# Designing a nanobody against a cupin domain

The target is a cupin type-2 domain-containing protein from leotiomyceta.

Target sequence: MSSSAKPTYGGYNKNAPLPGLEILYKHKLQNTPGKSILGLRVDFPPGGDTPPHSHHGASVSVVVLAGKVFNKMNDEPIEIFETNGSFYESPTCKHKVSANVSDSEPATILATMIMETEKLEKLLENGPFGLVDVEEEYR

Starting nanobody, numbered sequentially along the chain: QVQLQESGGGLVQPGGSLRLSCAASGTISNFFRMGWYRQAPGKERELVASIFFDGSLNYAESVEGRFTISRDNVKNTLYLQMNSLKPEDTAMYYCRDDTGGSWGQGTQVTVSS

Computed backbone of the complex, before any changes:
Amino acid sequence: MSSSAKPTYGGYNKNAPLPGLEILYKHKLQNTPGKSILGLRVDFPPGGDTPPHSHHGASVSVVVLAGKVFNKMNDEPIEIFETNGSFYESPTCKHKVSANVSDSEPATILATMIMETEKLEKLLENGPFGLVDVEEEYR
Amino acid sequence: QVQLQESGGGLVQPGGSLRLSCAASGTISNFFRMGWYRQAPGKERELVASIFFDGSLNYAESVEGRFTISRDNVKNTLYLQMNSLKPEDTAMYYCRDDTGGSWGQGTQVTVSS
């Protein structure tokens, strides 16, 4: 059965697997005192879905490394981003949809985060999931 | 991918106790939430108890005060202590690591007189 329709996002599935998170790099910014940059690889398994969340005031730049992802920020429409596609999440962004388009293939994004060094260090005390502020309803 | 194996289920009388164990094949060093779910015949799988990366705990209202979730990081094992068991606790119990979506095979708990 071939499909000619564009994929659509059907809403957050509480039983979907969460993506894995891995810190790839972390540096203090020498031209921006008091701030650090962190690279976070996000590995979506097939069907992977992230509950609505925010990033504790970080500026976040995202690039898709492989596969396709659904993305919704604030009240903006849902968009699909493919390899080399990118988007920016403002410090106050509510990331309402972050999900793998595919139920059969993985997807990977790199999220580059910039925020205050001391805050970043505190958030990381319990590992990389401290960087994601999941909305209470989805905890 | 982490593989999970539940054990400790069985037949028990109302008011009895059981302790479920969930052994992981490998180190679970990076997770958002791990939890115990249960599914009775003809019903949807429901979250019973969970532990988060920061150590906080959450329980379903129906089991609060009777069930206790805990984790042994050295043995890489998640536990569910179930006290004051009731017939309505009868179900297949599963442990899950929400990161990556791993499920165990389940262990049956049957509470009947």
């Amino acid at each position: 059965m071939s499909s000619s329709a564009k994929p659509t996002y059907g809403g957050y599935n509480k039983n979907a697997p969460l993506p894995g998170l891995e810190i790839l790099y972390k540096h203090k910014l020498q031209n921006t005192p008091g701030k650090s940059i962190l690279g976070l690889r996000v590995d979506f398994p097939p069907g992977g879905d992230t509950p609505p969340h925010s990033h504790h005031g970080a500026s976040v730049s995202v690039v898709v490394l492989a596969g396709k992802v659904f993305n919704k920020m604030n009240d903006e429409p849902i968009e699909i981003f493919e390899t080399n596609g990118s988007f920016y999440e403002s410090p106050t962004c509510k990331h309402k949809v972050s999900a793998n388009v595919s139920d059969s293939e993985p997807a990977t994004i790199l999220a580059t985060m910039i925020m205050e060094t001391e805050k970043l260090e505190k958030l990381l005390e319990n590992g990389p999931f401290g960087l994601v502020d999941v909305e209470e309803e989805y905890r | 991918q982490v593989q999970l194996q539940e054990s400790g289920g069985g037949l028990v009388q109302p008011g009895g106790s059981l302790r479920l164990s969930c052994a992981a094949s490998g180190t679970i060093s990076n997770f958002f939430r791990m939890g115990w779910y249960r599914q009775a015949p003809g019903k949807e799988r429901e979250l019973v108890a969970s532990i988060f990366f920061d150590g906080s705990l959450n329980y379903a209202e129906s089991v609060e005060g009777r069930f206790t979730i805990s984790r042994d990081n050295v043995k890489n094992t998640l536990y569910l202590q179930m006290n004051s068991l009731k017939p309505e606790d009868t179900a297949m119990y599963y442990c899950r690591d929400d990161t990556g979506g791993s499920w165990g095979q389940g262990t049956q708990v049957t509470v009947s007189s």

The structures here are computed rather than measured, so read every effect on binding as a prediction.

## N30→Y

The nanobody's N30, in CDR1, hydrogen-bonds to the backbone of target L21 and rests against P128 and F129. With tyrosine here, predicted affinity is higher. The hydrogen bond goes, but the ring covers G127 as well as P128 and F129, probably a better match for this nonpolar patch. This mutant becomes the incumbent, the design to beat.

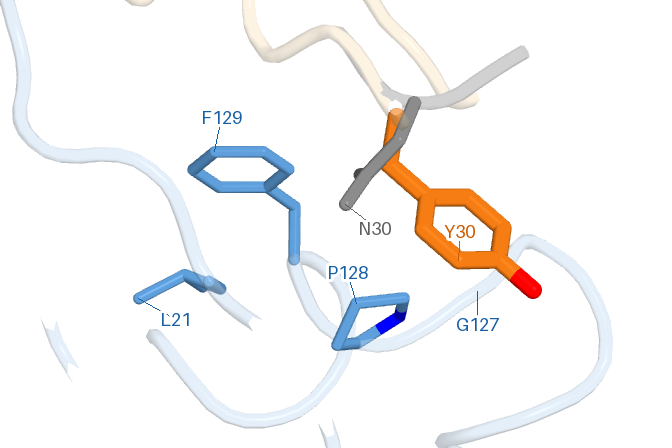
N30→Y beside target L21, G127, P128 and F129, with the old side chain gray, the new one orange and target residues blue. In every panel, a dashed line is a polar contact in that particular model; the description keeps to bonds found in a majority of the models.

## D54→R

D54, in CDR2, forms a salt bridge with target R139. Reversing its charge is expected to hurt badly, and the complex cannot be modeled with confidence. The likely cause is that two positive side chains now face each other.

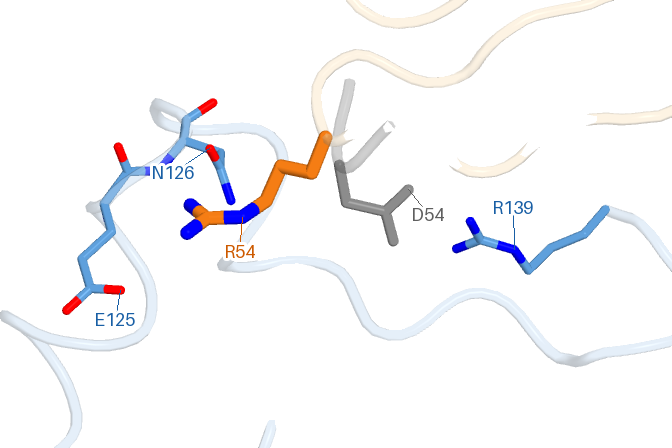
D54→R laid onto the incumbent's pose, with target E125, N126 and R139.

## F31→N

CDR1's F31 only grazes target F129. Predicted affinity decreases with asparagine, which makes the same marginal contact. Neighboring Y30, however, trades target F129 for N126, so F31 may help by positioning the loop.

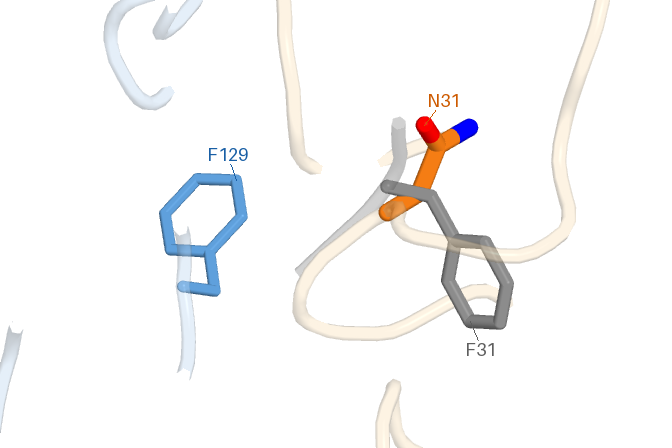
F31→N near target F129.

## F31→H/F52→L/G101→T

F31 brushes target F129, CDR2's F52 lies against R139, and CDR3's G101 skims P17. Together, these replacements have a strongly negative predicted effect. H31 and L52 keep the old contacts and T101 presses closer to P17, but Y30 leaves F129. The nanobody's R96 and G100 also lose their hydrogen bonds to the backbone of target N15 and L18. Those losses may explain the drop, though no single replacement can be blamed.

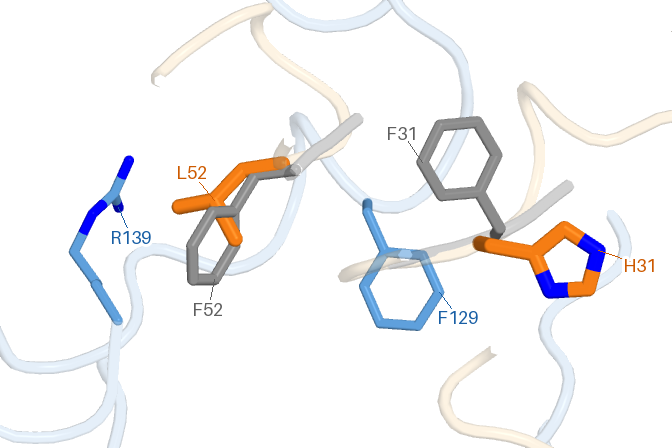
F52→L and F31→H with target F129 and R139.

## D98→R

D98, in CDR3, sits against target L18, and their backbones share a hydrogen bond. Predicted affinity is far lower with arginine, and no reliable pose emerges. A backbone bond does not require aspartate, so the contacts offer little explanation. Perhaps the surroundings in this design cannot accommodate a long, positive side chain.

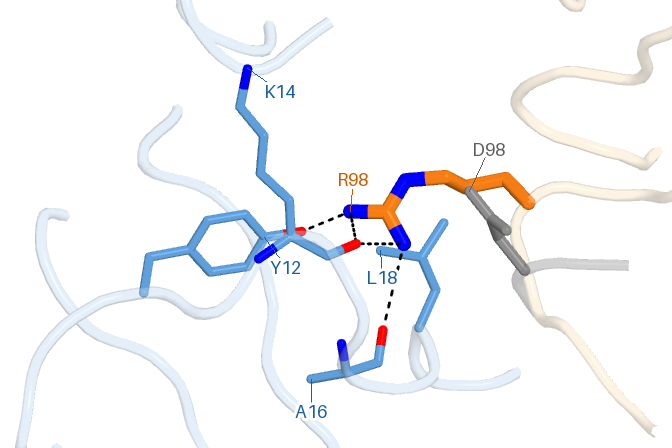
D98→R with target Y12, K14, A16 and L18.

## F52→Y

F52 rests its ring on target R139. Adding a hydroxyl leaves predicted affinity about the same. Y52 makes the same contact, suggesting that the ring does the work, and the incumbent stays.

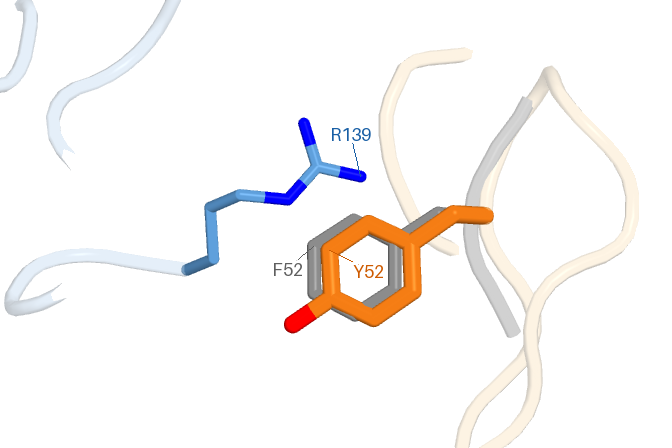
F52→Y beside target R139.

## Y30→R/F32→Y/T99→Y

Y30 covers target G127, P128 and F129, while F32 nestles among L18, F129 and V134. CDR3's T99 lightly touches L18, P19, G20 and F129. Predicted affinity falls sharply for this mutant. Y32 keeps its partners, but R30 hardly reaches F129 and Y99 only grazes P17. The D54 salt bridge and the R96 and G100 hydrogen bonds disappear too, suggesting that the combination unsettles the whole interface.

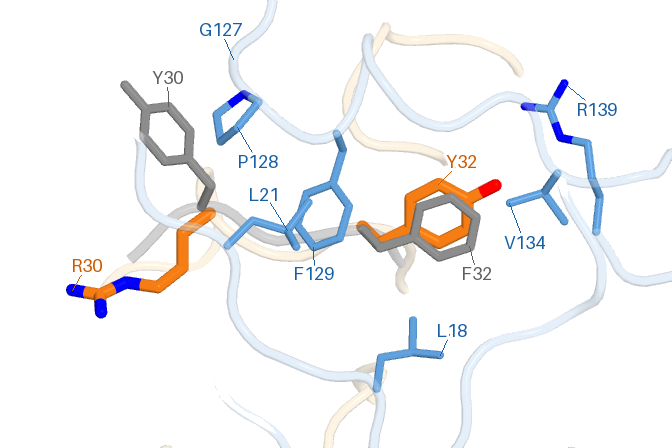
F32→Y and Y30→R with target L18, L21, G127, P128, F129, V134 and R139.

## F52→L/S56→D/T99→I

F52 leans on target R139, CDR2's S56 hydrogen-bonds to it, and T99 sits loosely by L18, P19, G20 and F129. The predicted effect is negative. L52 still meets R139, but D56 hardly does, despite its complementary charge. I99 settles against F129, Y30 trades G127 for packing and a hydrogen bond at L21, and the nanobody's R33 bonds to the backbone of target Y138. These gains may not make up for a looser hold on R139.

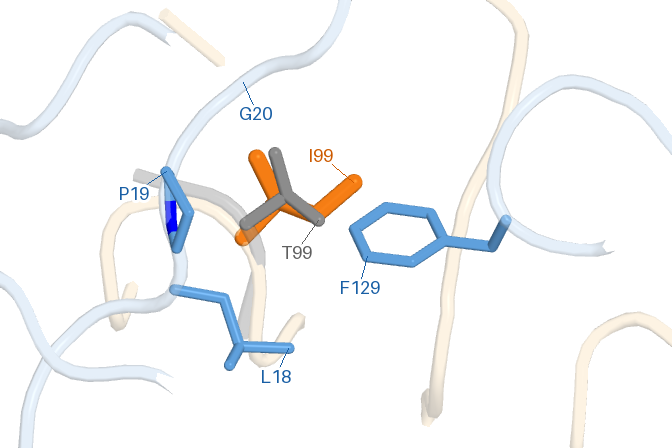
T99→I with target L18, P19, G20 and F129.

## F32→L/G100→A/G101→K

F32 contacts target L18, F129 and V134, G100 pairs backbone to backbone with L18, and G101 skims P17. Replacing all three is expected to hurt greatly, and the pose becomes uncertain. A smaller hydrophobic anchor and a stiffer CDR3 are both plausible causes.

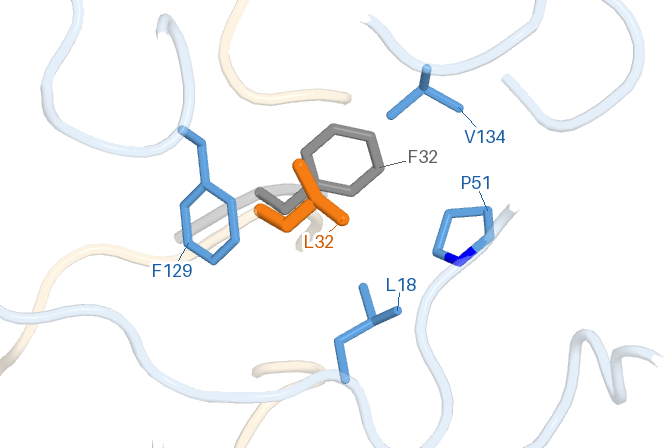
F32→L with target L18, P51, F129 and V134.

## Y30→F

Y30 lies across target G127, P128 and F129. Without its hydroxyl, predicted affinity is essentially unchanged. F30 covers the same residues, supporting the idea that the ring is what counts. The incumbent keeps its tyrosine.

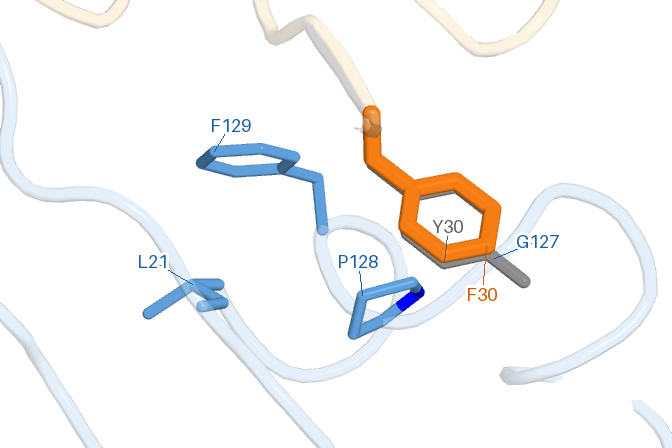
Y30→F with target L21, G127, P128 and F129.

## F52→W

F52's partner on the target is R139. Predicted affinity increases with tryptophan, which keeps that contact and also reaches V134. The larger ring probably offers arginine a broad face while covering more hydrophobic surface. Elsewhere, F32 gains target V132, Y30 takes over N126 from F53, and R33 hydrogen-bonds to the backbone of K14. This is the new incumbent.

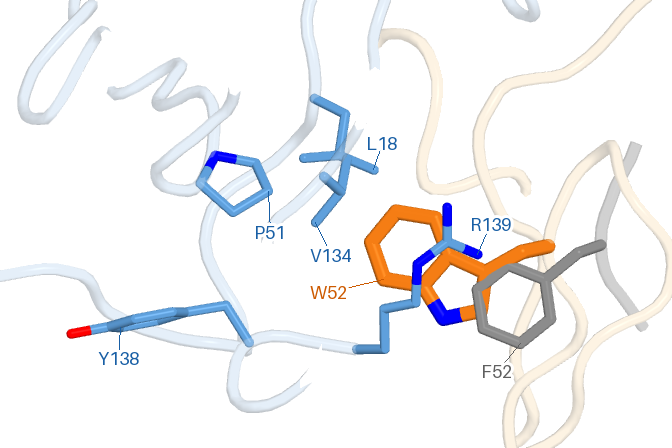
F52→W with target L18, P51, V134, Y138 and R139.

## G100→A

G100 hydrogen-bonds to target L18, backbone to backbone. Adding a methyl group makes predicted affinity lower. A100 has no stable contact with the target, and the nanobody's R96 slips off P17. Glycine's small size or flexibility probably lets the backbones meet.

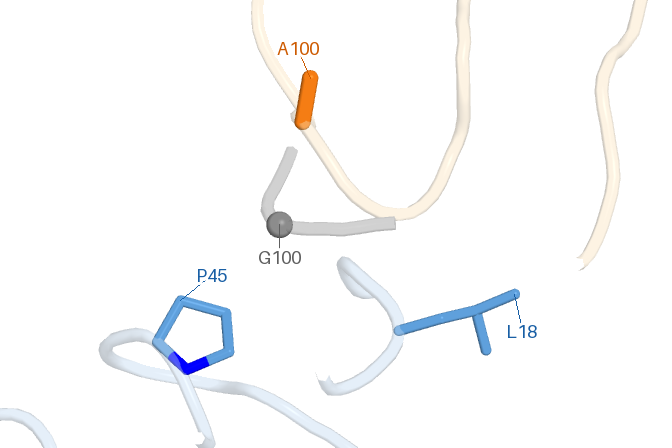
G100→A near target L18 and P45.

## Y30→S/F53→K/G100→W

Y30 spans target N126 through F129, CDR2's F53 rests on F129 and G130, and G100 bonds to L18. Predicted affinity is much lower, with no dependable pose. The mutant strips two rings from the F129 patch and puts bulk where even alanine is unfavorable, and any of these could contribute.

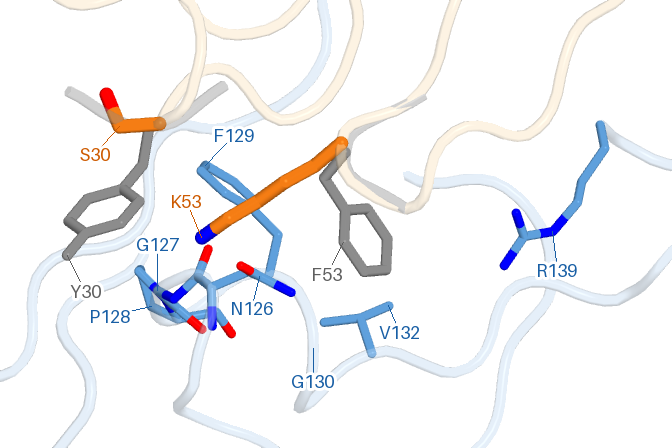
Y30→S and F53→K laid onto the incumbent's pose, with target N126 through G130, V132 and R139.

## N58→D/D98→W/G100→N

CDR2's N58 touches target R139 and hydrogen-bonds to its backbone, while D98 and G100 both bond to the backbone of L18. The predicted effect is severely negative, and the nanobody cannot be placed confidently. Losing G100 is a reasonable suspect, although the other replacements may share the blame.

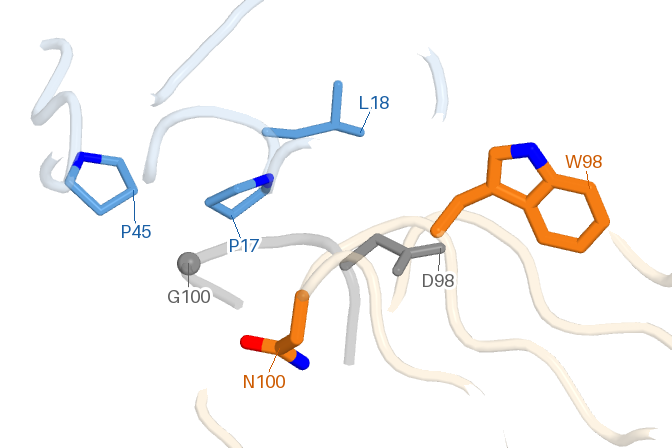
D98→W and G100→N with target P17, L18 and P45.

## N58→S

N58 holds target R139 through packing and a hydrogen bond to its backbone. Serine makes little difference to predicted affinity. S58 only brushes R139 and the nanobody's R96 loses P17, so these contacts seem dispensable. The incumbent stands.

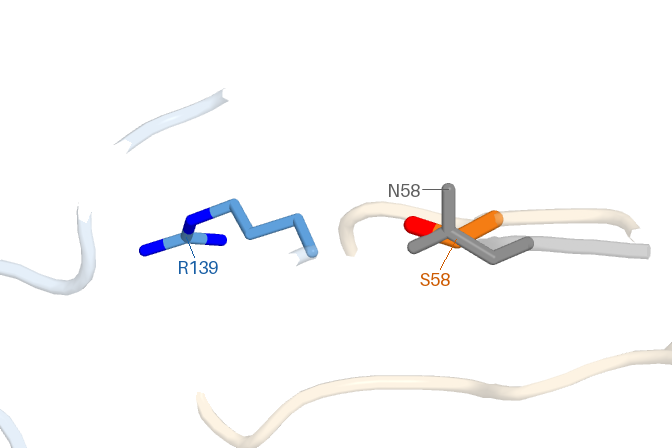
N58→S beside target R139.

## R33→A/N58→S/D98→R

CDR1's R33 bonds to the backbone of target K14 and touches L18. N58 holds R139, and D98 lies against L18 with their backbones paired. Predicted affinity is higher, and this mutant becomes the incumbent.

A33 scarcely touches L18, while S58 and R98 keep their predecessors' contacts. F32 gains target L21, and the framework joins in, with Y37 bonding to the backbone of K14 and L47 resting against that residue. Meanwhile Y30 loses P128, R96 loses P17 and T99 loses F129.

D98→R was strongly unfavorable on its own in an earlier incumbent. Removing R33 may free space or ease charge repulsion for R98, but W52 and S58 also differ, so the cause is not isolated.

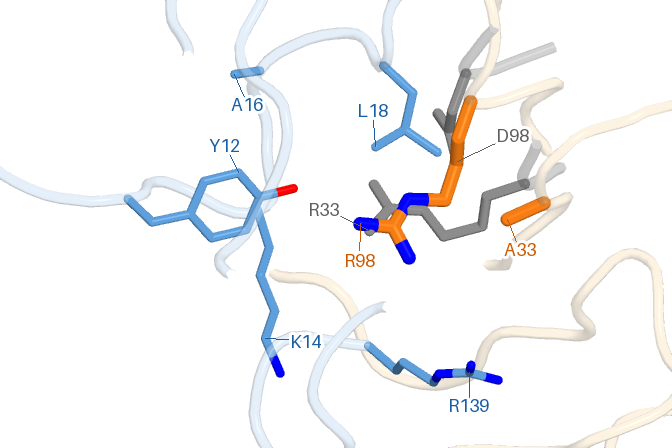
D98→R and R33→A with target Y12, K14, A16, L18 and R139.

## The resulting design

The best design carries N30→Y/R33→A/F52→W/N58→S/D98→R. Its predicted affinity is far higher than the starting nanobody's, and its interface is modeled with confidence.

Final sequence: QVQLQESGGGLVQPGGSLRLSCAASGTISYFFAMGWYRQAPGKERELVASIWFDGSLSYAESVEGRFTISRDNVKNTLYLQMNSLKPEDTAMYYCRDRTGGSWGQGTQVTVSS

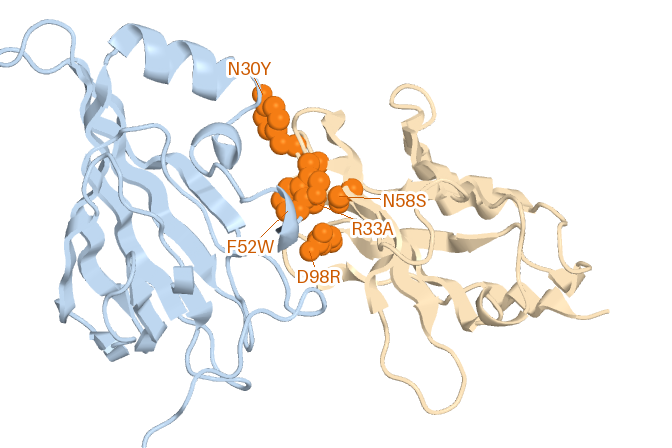
The final complex, with the target pale blue, the nanobody pale orange and side chains that differ from the start as orange spheres.

## What this target wants

The predictions favor aromatic side chains around the target's hydrophobic surface. The nanobody's F32 contacts L18, L21, F129, V132 and V134, while F53 covers N126, F129 and G130. Tyrosine or phenylalanine suits position 30, although it is not a main contact in the final model, and F31 is worth keeping despite its slight contact.

Around target R139, they favor tryptophan at 52, which also reaches L18 and V134, a negative charge at 54, and small hydrogen-bonding side chains at 56 and 58.

The target's K14 to L18 loop is held largely through its backbone. Nanobody positions 98 and 100 pair with L18, R96 and framework R45 bond to N15, and Y37 bonds to K14, with L47 alongside. Position 100 does best as glycine.

The predictions argue against a positive charge at 54, any of the tested side chains at 100, and stripping rings from the F129 patch. Arginine at 98 is favored only in combination, here with A33, W52 and S58, so judge it together with its surroundings.